Side-chain preferences of a minibinder against a MarR-type protein

The surface this binder covers is mostly helical, a patch of methionines, small residues and a histidine, with charged side chains nearby and a phenylalanine contributed from near the C-terminus. It belongs to an HTH marR-type domain-containing protein from Actinomycetes, and the binder is a helical miniprotein of 76 residues. Nothing here has been measured: the structures and all effects on binding are computed predictions.

Target sequence: MTIENPRPGPPETSPSIVLLTLAHRIEAELGTALTPLGLTVSRLGLLGHIAGVPGASFSDLARMSGITVQSVHTAVKALSGAGLVRDNTARAGSASAIEITSEGARLMREAMKAVAGVDERLFGPDADPIQRQVADAVRAAFGGPPRP

Starting binder sequence: SGSDEAIKKELAKQLEKYSGFILAFFVYDVEEADSLEEKEKVLKISKKNVKKIFTSVGLDKEAKEMQDTMRRVVYN

Here is the predicted structure of the unmutated complex.
């Protein structure tokens, strides 16, 4: 059994495996960056939908997020308890009325800065050359300004 | 093939999972814009990117819904 490891990175034999490995790393980095803010990747995603669709119903949020309505109810309860969203559903009758609060919007802005920091670490000028090439391809294909 | 269908379905599921990030970044970029003209530039780029990404995994309906949502963020 050799203890010498001549393969410092992912195997070159499968683009699918390399991309999936990178994707799992990115998700882990995002989760770690959000932990100090008291957020998960899932909850930040839900906040994004709530901010983009003021007054969205639980059914709408579930459809947009790709999760069950029960999971949305649980997440909204947690976010409301933290003061990040306001659940006006009971006042609105049968229609859901979920809105982001000013504290929720502030926290989302901080979260977006943390996510941009992950992008800089993983894809910025000092990143691994293969990751820089991936980022360059994404920017060439999709455009958009650099994040801070 | 069934394998290709399963891979496309998994990629679509992952894109839906992270679609809230796309909206979060978009809302952030619109808030940072100094004028309606700049917000419209952000909107134009974002709509193009959403269409390209979402249709690549068969989420054409979701692409249109996201584009409509983005338009409402800028103009409402």
């Amino acid at each position: 059994m050799t203890i010498e490891n001549p393969r410092p990175g992912p195997p070159e034999t499968s683009p699918s495996i390399v991309l999936l490995t990178l994707a799992h790393r990115i998700e882990a980095e995002l989760g770690t960056a959000l932990t100090p803010l008291g957020l998960t990747v899932s909850r930040l995603g839900l906040l994004g939908h709530i901010a983009g669709v003021p007054g969205a119903s639980f059914s709408d949020l579930a459809r947009m997020s790709g999760i069950t309505v029960q999971s949305v109810h649980t997440a909204v309860k947690a976010l409301s308890g933290a003061g990040l969203v306001r659940d006006n559903t009971a006042r609105a009758g049968s229609a859901s009325a979920i809105e982001i609060t000013s504290e929720g919007a502030r926290l989302m802005r901080e979260a977006m800065k943390a996510v941009a920091g992950v992008d800089e670490r993983l894809f910025g000028p000092d990143a691994d050359p293969i990751q820089r090439q991936v980022a360059d391809a994404v920017r060439a294909a999709f455009g958009g300004p650099p994040r801070p | 093939s069934g394998s290709d269908e399963a891979i496309k379905k998994e990629l679509a599921k992952q894109l839906e999972k992270y679609s809230g990030f796309i909206l979060a970044f978009f809302v952030y970029d619109v808030e940072e814009a100094d004028s309606l003209e700049e917000k419209e530039k952000v909107l134009k780029i974002s709509k193009k990117n959403v269409k390209k990404i979402f249709t690549s995994v068969g989420l054409d309906k979701e692409a249109k819904e996201m584009q409509d949502t983005m338009r409402r963020v800028v103009y409402n």

At the outset, the binder's first helix makes most of the contacts, reaching target residues that include Glu27, His49, Met108 and Met112. Its second helix meets target Phe142, and its third reaches target Gly52 and Arg63. Each step makes one mutation in the parent sequence, meaning the best-ranked design up to that point.

We begin in the first helix with Phe25Gln, and in this variant predicted recognition of the target is better. The phenylalanine lies against target Met112 and Val115, whereas the glutamine keeps only Met112, and binder Ala24 loses its own contact with that methionine. Lost contacts do not readily explain a gain, though the rigid ring may be an awkward fit here. Gln25 is carried forward.

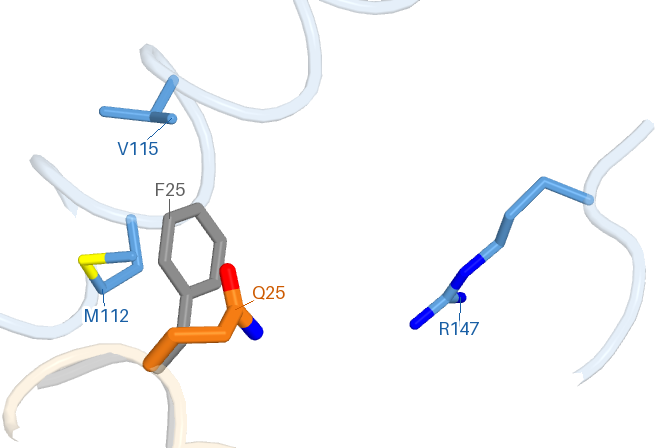
Phe25Gln with target Met112, Val115 and Arg147; in the close-ups the old side chain is gray, the new one orange and the target's residues blue. Throughout, dashed lines are the polar contacts of just the one model drawn; the description keeps to bonds found in a majority of the models.

Glu31Asp, farther along the same helix, appears to have no effect on modelled binding. In the parent sequence the glutamate only grazes target Arg109, and aspartate, one methylene shorter, makes no persistent contact. The pairing of opposite charges seems too marginal to be missed, and Glu31 stays.

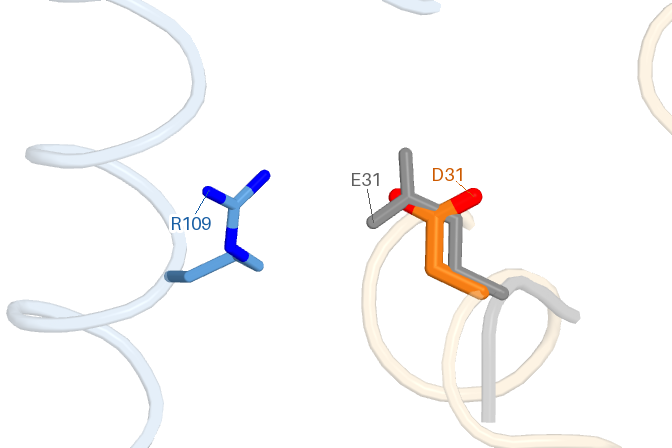
Glu31Asp shown with target Arg109.

Relative to the parent sequence, Thr69Met in the third helix weakens the predicted association. Threonine just brushes target Gly52 and Val53, while methionine extends to lie against Val53 and Met64. More contact is thus no guarantee of a better design. The long, flexible side chain may crowd this spot or cost too much to hold in place, and it is not kept.

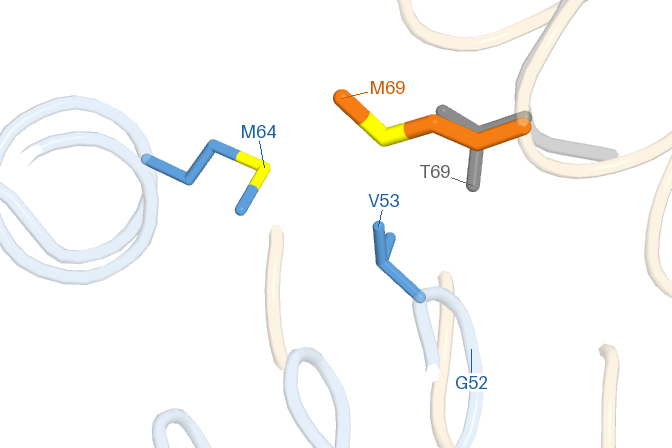
Thr69Met with target Gly52, Val53 and Met64.

With Thr69Ile introduced instead, the computed affinity holds steady. Isoleucine branches at the beta carbon as threonine does, and it settles more closely on the same target residues, Gly52 and Val53, without engaging Met64. That suggests the trouble with methionine is its length or shape, since a nonpolar group as such is accepted. The parent sequence keeps Thr69.

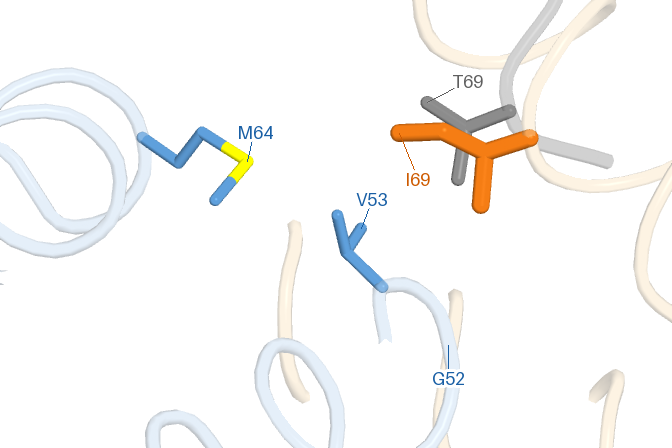
Thr69Ile with target Gly52, Val53 and Met64.

Back in the first helix, the Ala24Gln variant is predicted to recognize the target far more poorly. The alanine methyl group rests on target Met108, in the middle of the binder's main contact face. With glutamine the binder cannot be placed reliably, so there are no new contacts to read. Most likely a longer, polar side chain has no room where the two proteins approach so closely. Ala24 remains.

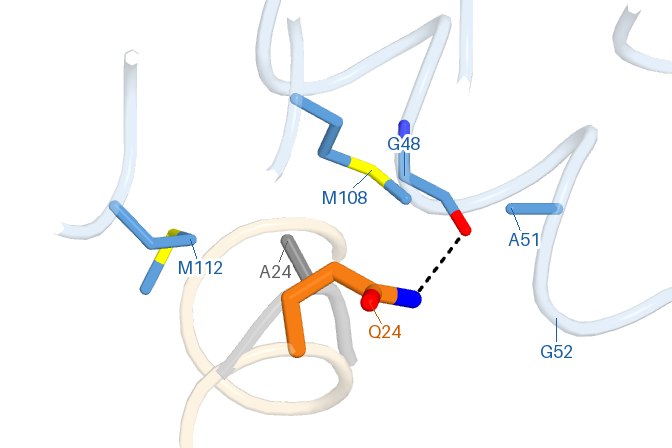
Ala24Gln among target Gly48, Ala51, Gly52, Met108 and Met112.

Lys17Glu appears to leave predicted binding unchanged. This first-helix lysine forms a salt bridge with target Glu27; the glutamate gives that up and makes only glancing contact with target Ser65. One might expect a penalty for reversing the charge, but salt bridges open to water often contribute little, which may be the case here. The mutation is not adopted.

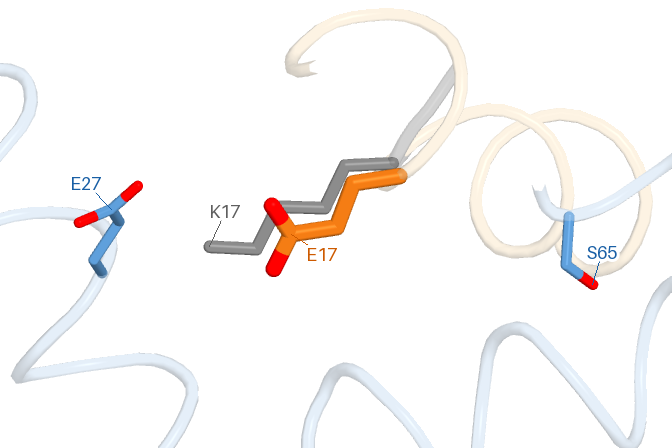
Lys17Glu with target Glu27 and Ser65.

Compared with the parent sequence, Glu16Asn at the neighbouring position does not alter the modelled association. Both side chains merely skim target Met64, Ser65 and Gly66, where a helix gives way to a loop, although binder Ala24 regains its contact with target Met112. Exchanging one loosely engaged polar group for another evidently matters little, and the parent sequence stands.

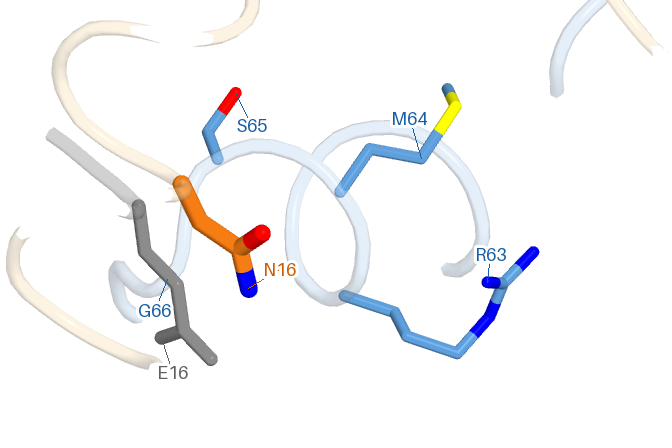
Glu16Asn beside target Arg63, Met64, Ser65 and Gly66.

With Leu23Ser in the first helix, the expected affinity stays level. Leucine covers target Gly48 and Gly52, and serine reaches only Gly48. Elsewhere, binder Ala24 picks up target Met112 and binder Thr69 closes on target Val53. These small adjustments may offset the loss, or the leucine's bulk may count for little. Leu23 is retained.

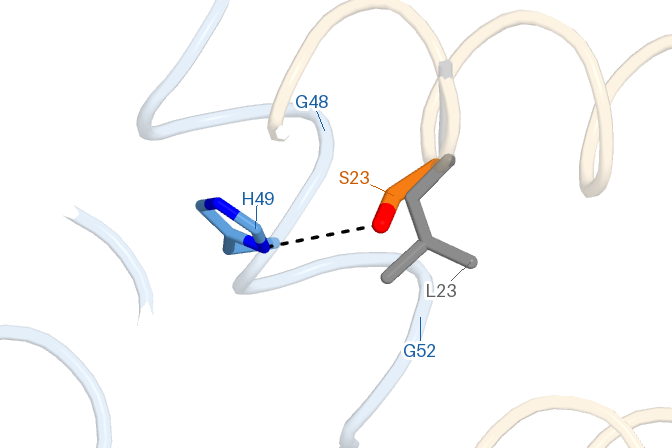
Leu23Ser with target Gly48, His49 and Gly52.

In the Ile53Asn variant, which alters the second helix, predicted recognition is poorer. Both residues sit against target Phe142, and binder Ile45 even gains a contact with target Pro145, so the pattern of contacts alone does not explain it. Chemistry probably does: an amide gives up favorable interactions with water to lie on a phenyl ring, whereas a hydrocarbon benefits from being buried there. Ile53 stays.

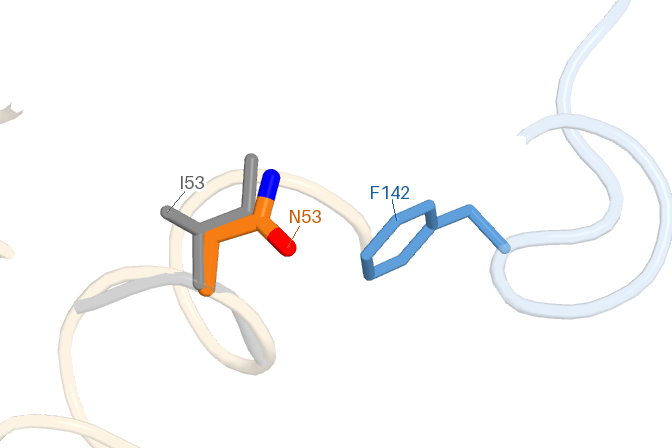
Ile53Asn next to target Phe142.

Leu23Gln appears to make no difference to computed binding. Glutamine keeps the leucine's contact with target Gly48 and trades Gly52 for His49. As with serine, binder Ala24 and Thr69 gain contacts with target Met112 and Val53, respectively, and this time binder Asn49 adds a hydrogen bond to the backbone of target Gly143. With two polar residues of different sizes tolerated, position 23 looks permissive, but neither displaces the leucine.

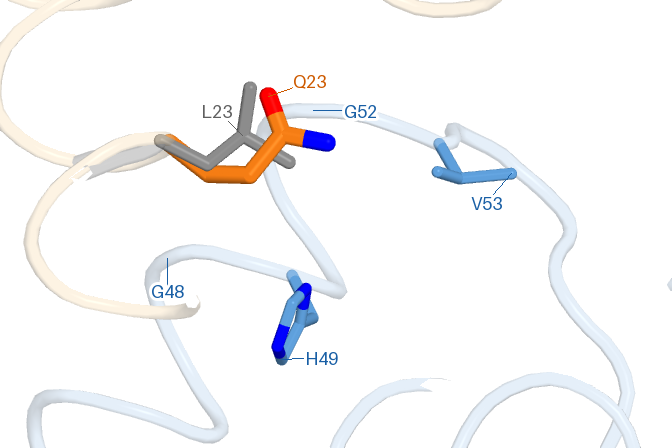
Leu23Gln with target Gly48, His49, Gly52 and Val53.

Relative to the parent sequence, Val27Ile strengthens the predicted association. This first-helix position lies against target Ala51 and Met108 with either residue, while binder Val73 loses its contact with target Gly52. No new partner accounts for the gain. My reading is that the extra carbon fills the same nonpolar space more snugly while preserving the branched shape. Ile27 joins Gln25 in the parent sequence.

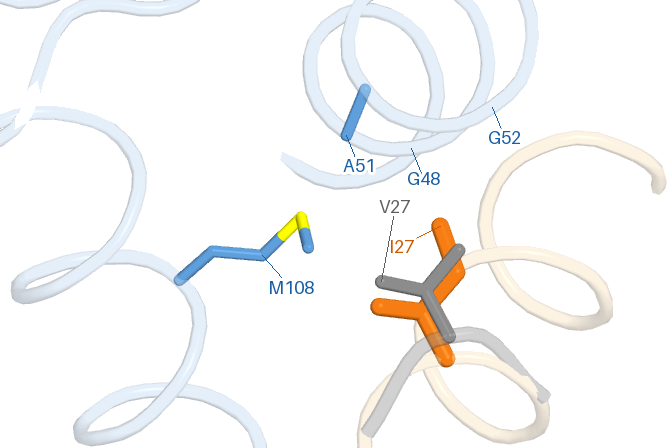
Val27Ile with target Gly48, Ala51, Gly52 and Met108.

With Gly20Tyr introduced, the modelled affinity falls sharply. The backbone of this first-helix glycine forms a hydrogen bond with target His49, and the tyrosine variant yields no trustworthy arrangement of the complex. Glycine lets a helix come very close to its partner, so an aromatic ring here would presumably collide with the target and push the surfaces apart. Gly20, one turn from Ala24 on the same face, is kept.

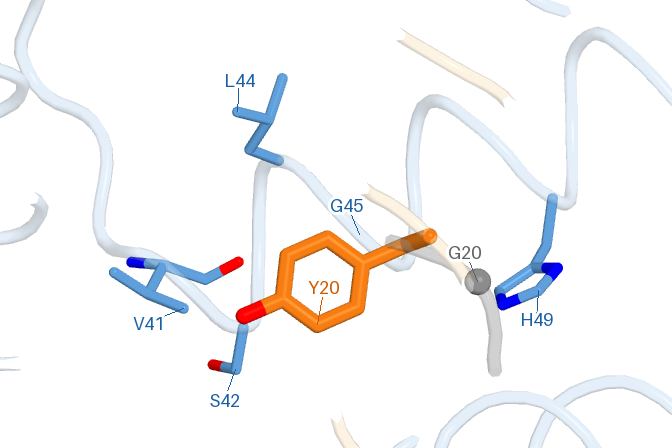
Gly20Tyr among target Val41, Ser42, Leu44, Gly45 and His49.

In the Glu16Ile variant, recognition of the target is predicted to be better. Where glutamate only skims target Met64, Ser65 and Gly66, isoleucine settles against Ser65. The gain comes even though binder Tyr18 loses its hydrogen bond to target Glu27. Since asparagine also removed the charge, without benefit, the likelier cause is the close fit of a nonpolar side chain. Ile16 is carried forward.

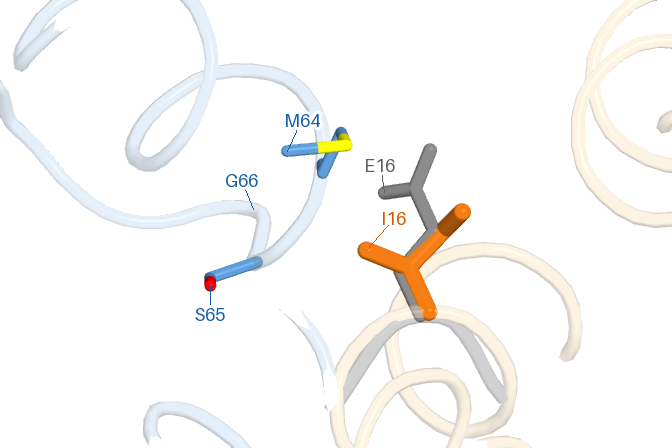
Glu16Ile beside target Met64, Ser65 and Gly66.

Gln25Ala appears to have no effect on predicted binding. Glutamine rests on target Met112, which alanine can scarcely reach. If most of the side chain can go at no cost, the earlier gain at this position probably came from removing the phenylalanine and owes little to the amide. The parent sequence keeps Gln25.

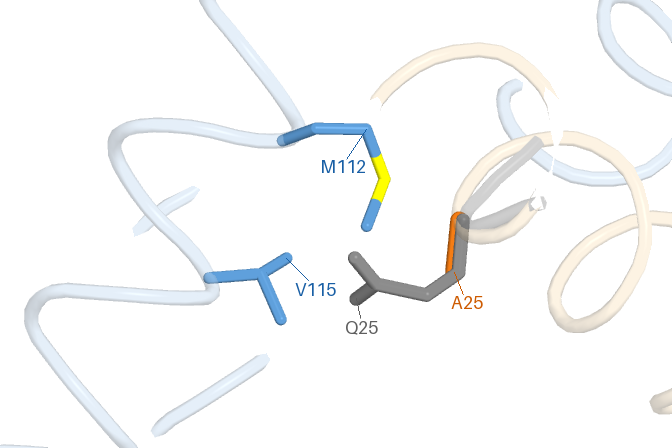
Gln25Ala with target Met112 and Val115.

Set against the parent sequence, Glu31Lys leaves the computed association as it was. The glutamate's slight contact with target Arg109 disappears, and the lysine finds no lasting partner, perhaps turning into solvent away from the like charge. Together with the aspartate result, this argues that charge at position 31 matters little. Glu31 remains.

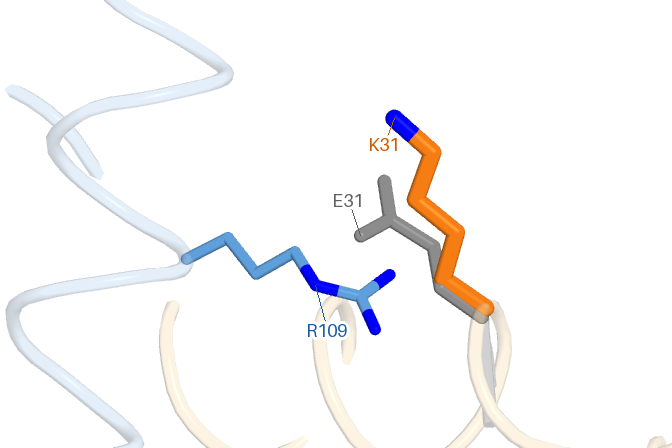
Glu31Lys shown with target Arg109.

With Ile53Trp introduced in the second helix, the predicted affinity holds steady. Tryptophan lies against target Phe142 just as isoleucine does. Given the loss with asparagine, the position seems to need a hydrophobic surface while gaining nothing from a larger one. Ile53 is retained.

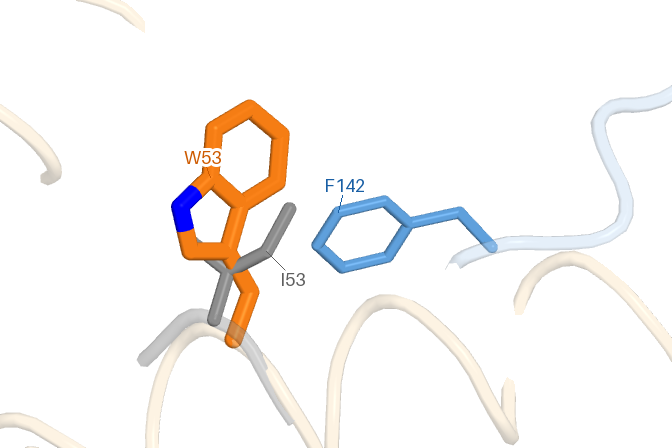
Ile53Trp next to target Phe142.

The best design overall carries Glu16Ile, Phe25Gln and Val27Ile, all in the first helix. It ranks far above the starting design in the predictions, and its interface is modelled with confidence.

Final binder sequence: SGSDEAIKKELAKQLIKYSGFILAQFIYDVEEADSLEEKEKVLKISKKNVKKIFTSVGLDKEAKEMQDTMRRVVYN

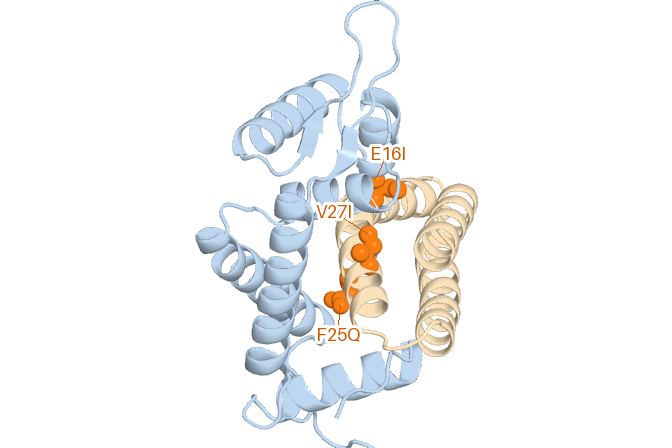
The whole final complex, with the target pale blue, the binder pale orange and the side chains that differ from the start as orange spheres.

What the predictions favor against this target is a closely seated first helix, with glycine at binder position 20 by target His49 and alanine at 24 on target Met108. On either side of that pair they favor isoleucine, at 16 against target Ser65 and at 27 against target Ala51 and Met108. Binder position 25 does well with glutamine or alanine, and position 53 needs a hydrophobic partner for target Phe142, either aliphatic or aromatic.

The final model also has binder Ser19 hydrogen bonded to target His49 and the Met64 backbone, binder Phe21 against target Val41, Leu44 and Val115, and binder Tyr28 along target Arg109, Met112 and Lys113. Binder Asn49 and Lys52 hydrogen bond to the target backbone around Phe142, and binder Glu65 pairs with target Arg63. None of these positions is varied, so their importance rests on the modelled structure alone.

Binder positions 17, 23 and 31 accept the substitutions tried, including charge reversals at 17 and 31. The things to avoid, by these predictions, are phenylalanine at 25, a small polar residue such as asparagine at 53, a long methionine at 69 and, above all, bulk at 20 or 24.